Shaping a minibinder against a superoxide dismutase domain

Our target is a superoxide dismutase copper/zinc binding domain-containing protein from Streptomycetaceae: MTYDKSLVPTSATAFIAELRVGGKGMEHREGGEGQGHRMKYKGTFVFLSVRGLTPHHHYGIHVHTKPCGTKPDSSGPHYQNKEDPRQPSTNPKYANPHNEVWLDVTTNGAGKGYAKSWQKWQFRSGEARSVVIHKHATGTTQGKAGQAGARVACVNVPFK

We start from this 64-residue minibinder: SRLRRQFVEGLNLFISVFMRDFGAGDSKPTVYIKDGKYQADVDFWDQDGNLIPSELVTAFEEMQ

A model of the two together, with the target as the first chain:
């Protein structure tokens, strides 16, 4: 779904993959009485490939908590592993690429790009529902962390 | 389609690099297309030979 056809044409395509590794169904009970042992490996790998975007442009791209809708704000805020109690979240303690999933892309001359993110945590069930493309690169400084301007496209993704 | 095959080839490369850096270096993940959908035969093994459980989710969209 595009909200700005000049930055994300209707012919543009996005491919997203999530690979969850470890942790699921393997968590040990507190007190040490469960089957198995702690997994050494736990994480989430997210991959994004985009095509047909505006060439030579910096897009801020993040995982959001709600599904896409007709309004850009329908997708809700960025997914955060540790949730910022102050919304909108612009504090770099929370709005950073290790607590959120950032997939910023700078497109080449063909309007193509890719990004990847690896996290040592996994999404809470049902709380990661979309990938949102923003007009600008993601800010990192105090008061601007996580901000990337207008939402220009949204892709529904059933993250696990 | 040719576009989907290109994504599969790129995805396999990135998963292989990720799993090697993650410490599951001899794992051989295979993402492929079956019946128009992305699927994965992914058995990942840690350095001690234990199975690492994994789950792949994909989305592919044309914008409207």

The site is a sheet and its exposed edge. The binder's third strand runs along that edge, making backbone hydrogen bonds to target A12, A14, I16, E18, R20 and G22. The binder's helix lies across the sheet face, over target F15, L19, F45, F47 and W118. All structures here are models, and all effects on binding are computed estimates that no experiment has tested. We compare each mutant with the working design, the best so far, and substitutions always refer to the binder.

We begin with L11F/N50P. Helix residue L11 rests on target F15, A17 and F47, while N50, in a loop, makes no lasting contact. Predicted affinity is about unchanged. The binder adopts a different pose, with F11 only grazing target F15 and P50 still out of contact, so the larger ring seems to add little packing.

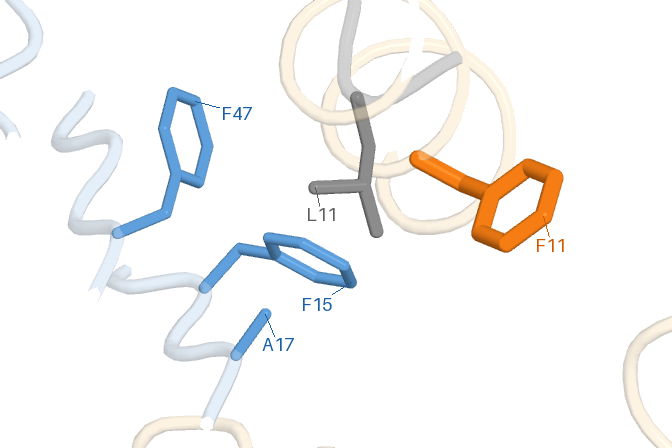
L11F beside target F15, A17 and F47, with the old side chain gray, the new one orange and target residues blue. Dashes in these pictures mark polar contacts in a single prediction; only those that persist from model to model count as bonds in the text.

In Y38L/I52W, the residues replaced are Y38, which reaches target F15 from the second strand, and I52, a loop residue against target Y41. This mutant is predicted to bind more weakly. It yields no reliable pose, so we have no new contacts to read. Either the lost aromatic ring or the added loop bulk could be responsible.

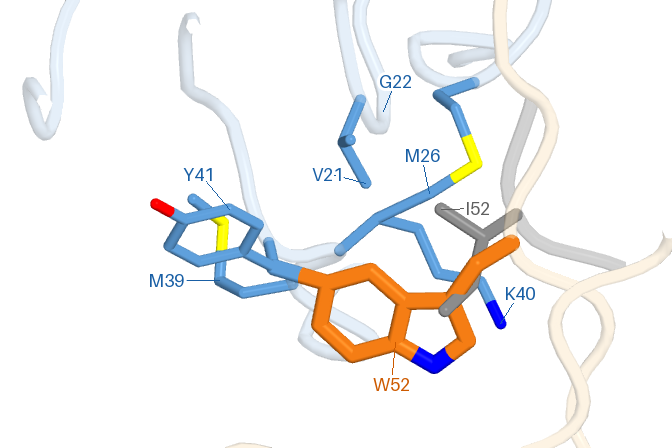
I52W among target V21, G22, M26, M39, K40 and Y41.

F18H/I52F changes that loop position again, along with F18, which sits among target L19, F45 and W118. The predicted effect is negative, and the binder's placement becomes uncertain. A polar histidine may suit that greasy patch poorly, although an aromatic residue at 52 is also common to this mutant and the previous one.

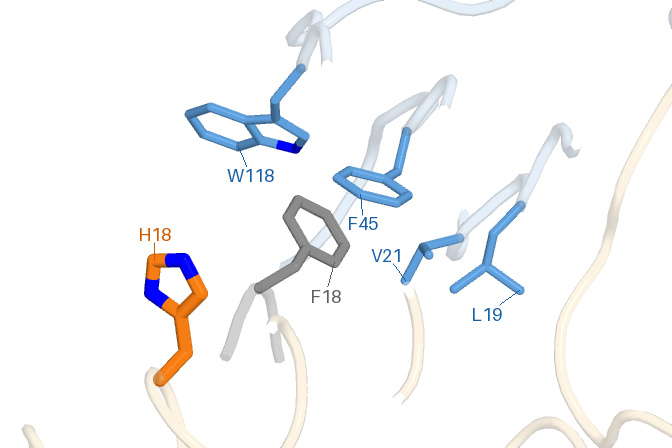
F18H overlaid on the working design's pose, with target L19, V21, F45 and W118.

Now consider F14V/Q47I. F14 touches target F45, F47, Y114 and K116, and Q47 has no steady partner. The calculation finds little difference. V14 keeps target F45 and F47 but no longer reaches Y114 or K116, and I47 stays clear. A smaller nonpolar residue apparently preserves enough of the packing.

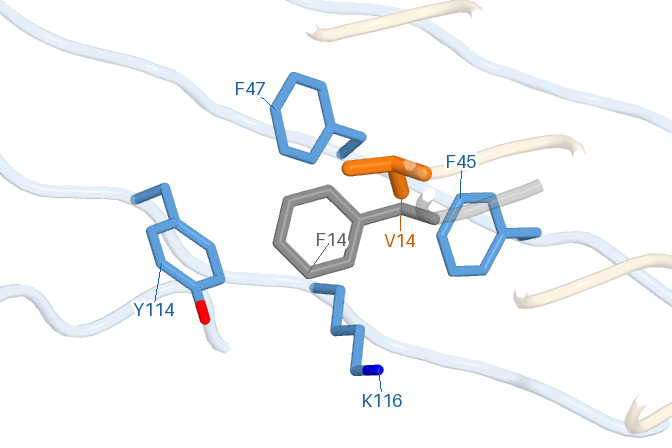
F14V with target F45, F47, Y114 and K116.

Q6L/V57N involves both helix and strand. Q6 hydrogen-bonds to target R51, while V57 pairs with the backbone of target E18 and lies against P158 and K160. The pair is predicted to impair binding, and no dependable pose emerges. Leucine has no side-chain hydrogen bond to offer, and asparagine favors strands less than valine does, so either could matter.

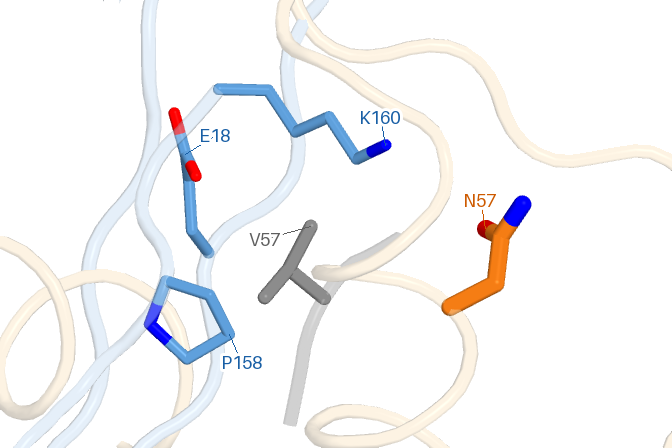
V57N overlaid on the working design's pose, with target E18, P158 and K160.

D46N/L51Y alters two loop residues. D46 brushes target Y41, and L51 has no regular contact. Predicted affinity decreases, with no well-defined complex. Such sparse starting contacts don't explain the result.

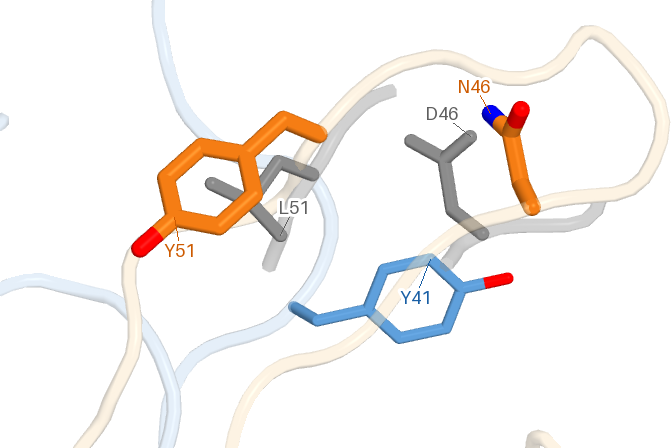
D46N and L51Y overlaid on the working design's pose, near target Y41.

With L11A/Q64K we return to the leucine on target F15, A17 and F47, and also change the terminal Q64, which skims target T2 and T10. Predicted binding stays about level. A11 just grazes target F45, and K64 remains loosely engaged. The helix loses contacts with target S49 and R51, while binder F44 and L56 pick up target V21 and L19, perhaps in compensation.

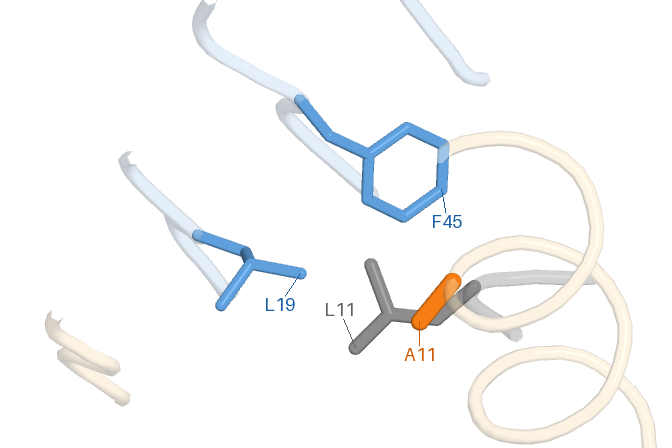
L11A with the old binder overlaid on the new pose, beside target L19 and F45.

F14H/Q64K combines that terminal substitution with one at the phenylalanine touching target F45, F47, Y114 and K116. This mutant is disfavored by the calculation and cannot be placed with confidence. Since Q64K was tolerated alongside L11A, suspicion falls on H14. With valine accepted there, polarity looks like a greater problem than reduced size.

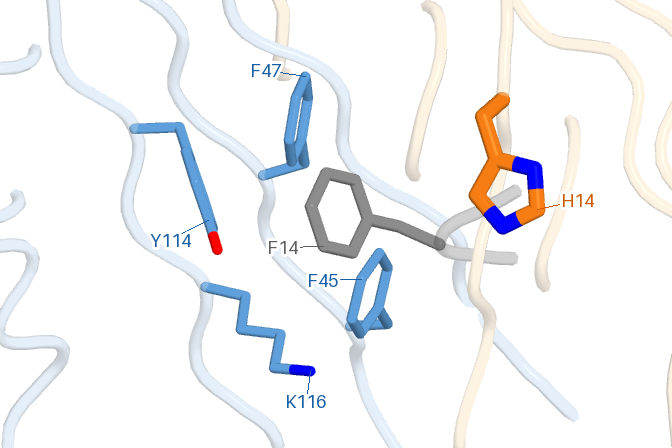
F14H overlaid on the working design's pose, with target F45, F47, Y114 and K116.

Next is F22H/V57T. F22, at the helix end, meets target V21, Y41, K42 and W118, and V57 is the strand residue beside target E18, P158 and K160. The predicted effect is roughly neutral. H22 retains only target W118, while T57 keeps the E18 backbone bond and the P158 contact. Threonine is branched like valine, which may preserve the strand where asparagine might not.

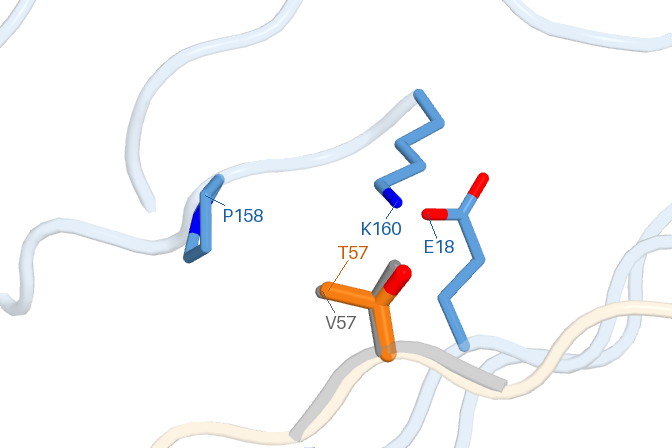
V57T with target E18, P158 and K160.

In F7W/D46E, F7 starts out against target F15, S49 and R51, and D46 lightly touches target Y41. The mutant is predicted to bind more weakly, with no trustworthy pose. Tryptophan may crowd the helix against the sheet. However, both mutants that replace D46 lose ground, so that aspartate might support the binder's own loop.

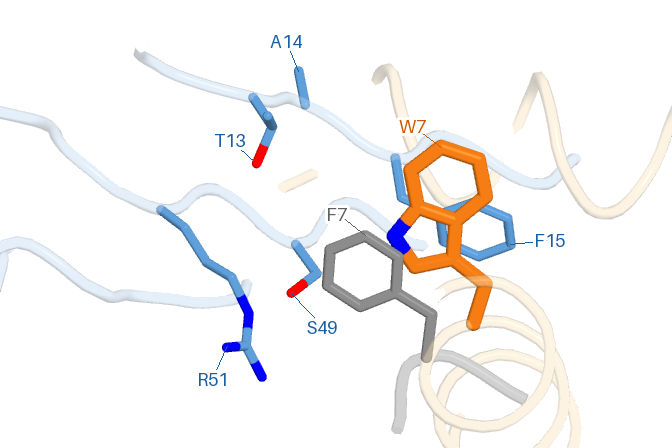
F7W overlaid on the working design's pose, with target T13, A14, F15, S49 and R51.

F22K/L56A replaces the ring near target V21, Y41, K42 and W118, plus a leucine that skims target A17, E18 and L19. The predicted effect is negative, and the model settles on no clear arrangement. A positive charge near target K42 could be unwelcome, or trimming L56 could loosen the binder's own packing.

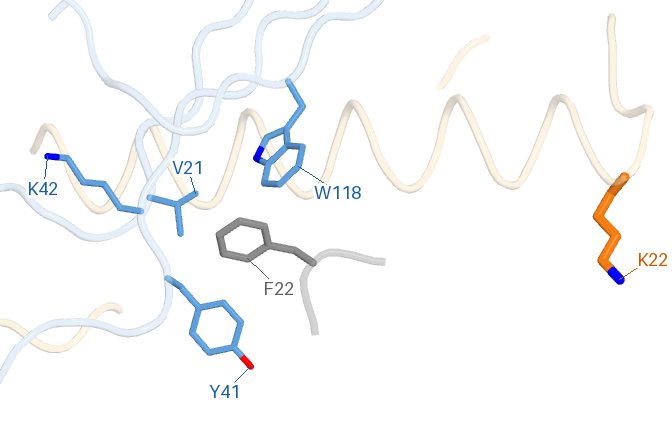
F22K overlaid on the working design's pose, with target V21, Y41, K42 and W118.

F22M/S54T changes the same ring together with S54, a third-strand residue in slight contact with target L19, R20 and V21. Predicted affinity increases greatly, and both substitutions enter the working design. M22 lies against target Y41 and K42, and T54 now sits firmly on L19 and V21. Binder I15, V17 and F18 gain target F45, W118 and T44 respectively, though Q6 loses its hydrogen bond to target R51. Threonine's extra methyl plausibly fills space and steadies the strand, but we cannot separate its effect from methionine's.

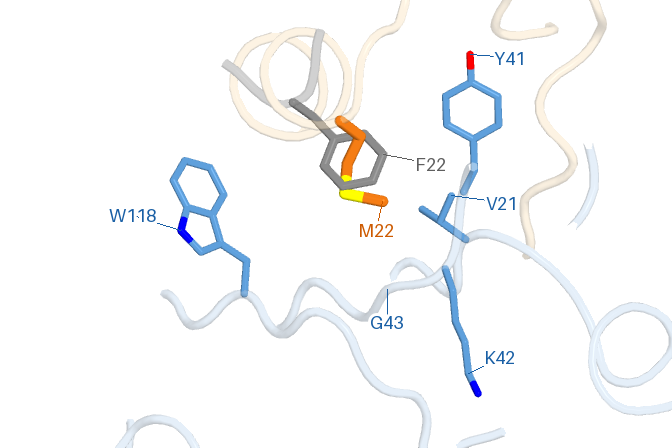
F22M with target V21, Y41, K42, G43 and W118.

On this background we try F18L/G23Y. F18 now contacts target L19, V21, T44, F45 and W118, and G23 just reaches target Y41. The mutant is predicted to bind much more weakly. The pose moves, L18 keeps only target F45, and binder F14, I15 and V17 each lose a partner. Y23 does reach target V21 and Y41, but that apparently cannot make up for the poorer helix fit.

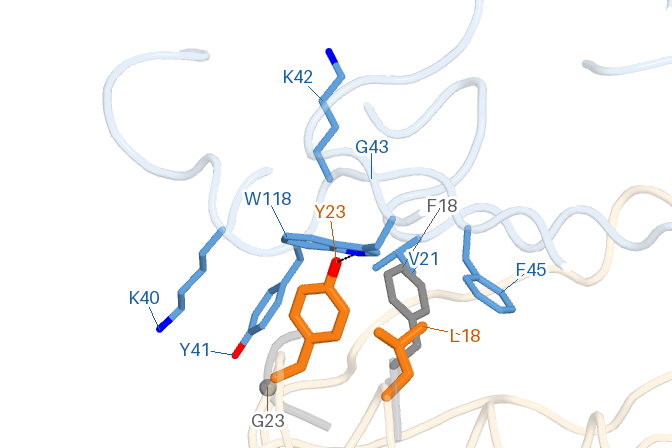
F18L and G23Y with target V21, K40, Y41, K42, G43, F45 and W118.

A59S/E61L lies along the paired strand. A59 bonds to the backbone of target I16 and touches V157. E61 bonds to the backbones of target A14 and M1 and touches V155. Predicted affinity hardly moves. The contacts with target V157 and M1 go, along with a few elsewhere, but the strand's backbone bonds at both positions survive, which probably explains the tolerance.

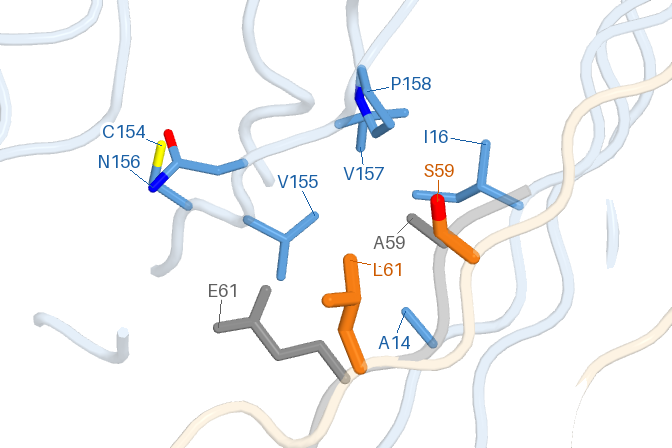
A59S and E61L with target A14, I16 and the stretch from C154 to P158.

In G10A/T58I, G10 is a helix residue without a steady target contact, and T58 lies on target F15 and A17. The pair is predicted to improve binding substantially, and we carry both forward. A10 and I58 both meet target F15 in a shifted pose. Binder Q6 now hydrogen-bonds to target T13 and E9 forms a salt bridge with target R51, while L11 gives up target A17 and F47. Alanine favors helices more than glycine, and isoleucine offers the aromatic ring a fully nonpolar surface. Either or both may drive the gain.

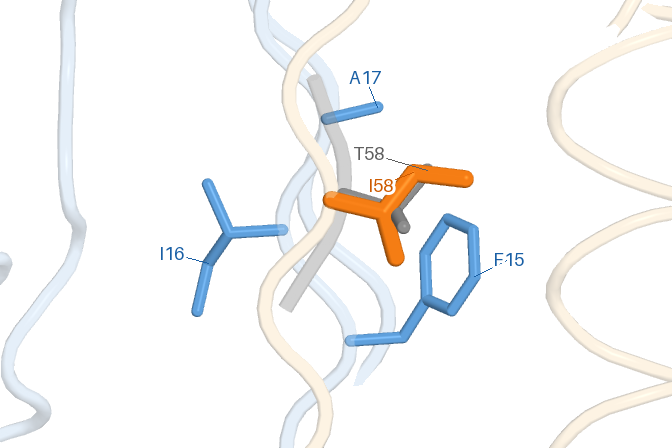
T58I with target F15, I16 and A17.

A10W/Q64S replaces that alanine on target F15, and Q64, whose backbone now bonds to target T2. Predicted affinity decreases sharply. The binder shifts, W10 lies against target Y114, and S64 bonds to the backbone of target T10. The polar links from binder Q6 and E9 disappear. Tryptophan is probably too large for the space alanine occupies, though the terminal substitution may contribute.

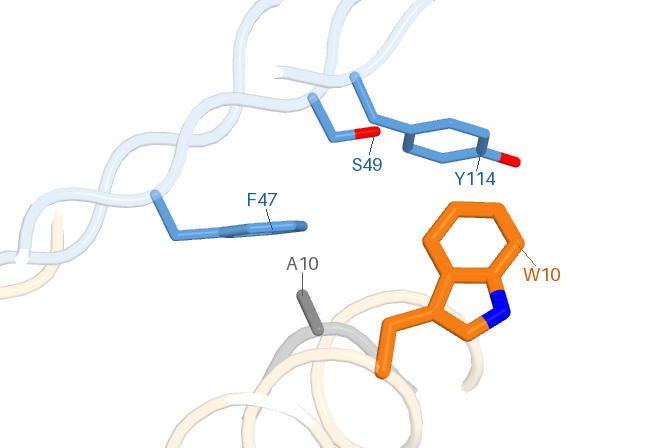
A10W with the old binder overlaid on the new pose, beside target F47, S49 and Y114.

Take M22G/F44Y. In the working design, M22 touches target W118 and F44 touches target L19. The calculation neither favors nor disfavors this mutant. G22 merely brushes target M39, and Y44 keeps L19. Methionine therefore seems dispensable in this pose, which makes us cautious about crediting it with the earlier gain.

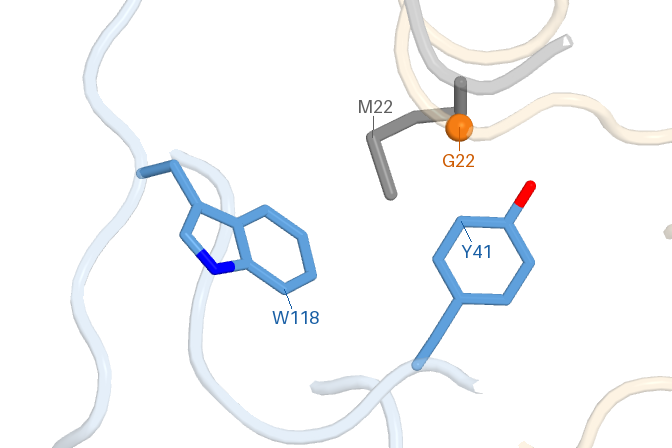
M22G with target Y41 and W118.

For F18L/E61Y, F18 starts against target L19, V21 and F45, and E61 pairs with target A14 and touches V155. The predicted effect is strongly negative. L18 contacts target F45 and W118 but loses L19 and V21. Y61 keeps the old contacts and adds a hydrogen bond to the backbone of target N156, yet binder Q6 and E9 lose their polar links. Both mutants containing F18L fall steeply, suggesting that the ring helps seat the helix, although it is never changed alone.

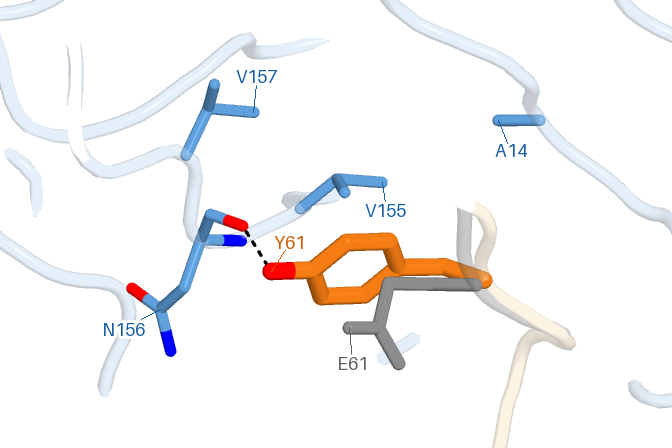
E61Y with target A14, V155, N156 and V157.

The best design overall is G10A/F22M/S54T/T58I. It is predicted to bind far more tightly than the start, with a confidently modeled interface: SRLRRQFVEALNLFISVFMRDMGAGDSKPTVYIKDGKYQADVDFWDQDGNLIPTELVIAFEEMQ

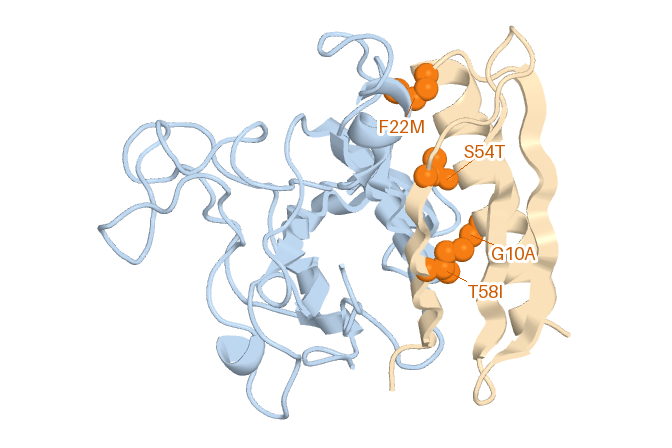
The final complex, with the target pale blue, the binder pale orange and side chains that differ from the start as orange spheres.

So what does this target want? The predictions favor a strand paired by its backbone along target A12 to G22, with branched side chains at binder 54, 57 and 58. T54 covers target L19 and V21, valine or threonine serves at 57, and I58 meets target F15. Binder positions 59 and 61 allow some variation.

On the helix, they favor phenylalanine at 18 against target L19, V21 and F45, a nonpolar residue at 14 over target F45 and F47, and a small alanine at 10 beside target F15, which binder F7 also contacts. Polar residues border this patch, with binder Q6 bonding to target T13, and E9 and D21 forming salt bridges with target R51 and K116. Binder positions 11 and 22 are more forgiving.

The calculations argue against histidine at binder 14 or 18, leucine at 18, tryptophan at 7 or 10, lysine at 22, aromatic residues at 52, asparagine at 57 and replacing D46. Since every mutant carries a pair of substitutions, each of these preferences remains an inference.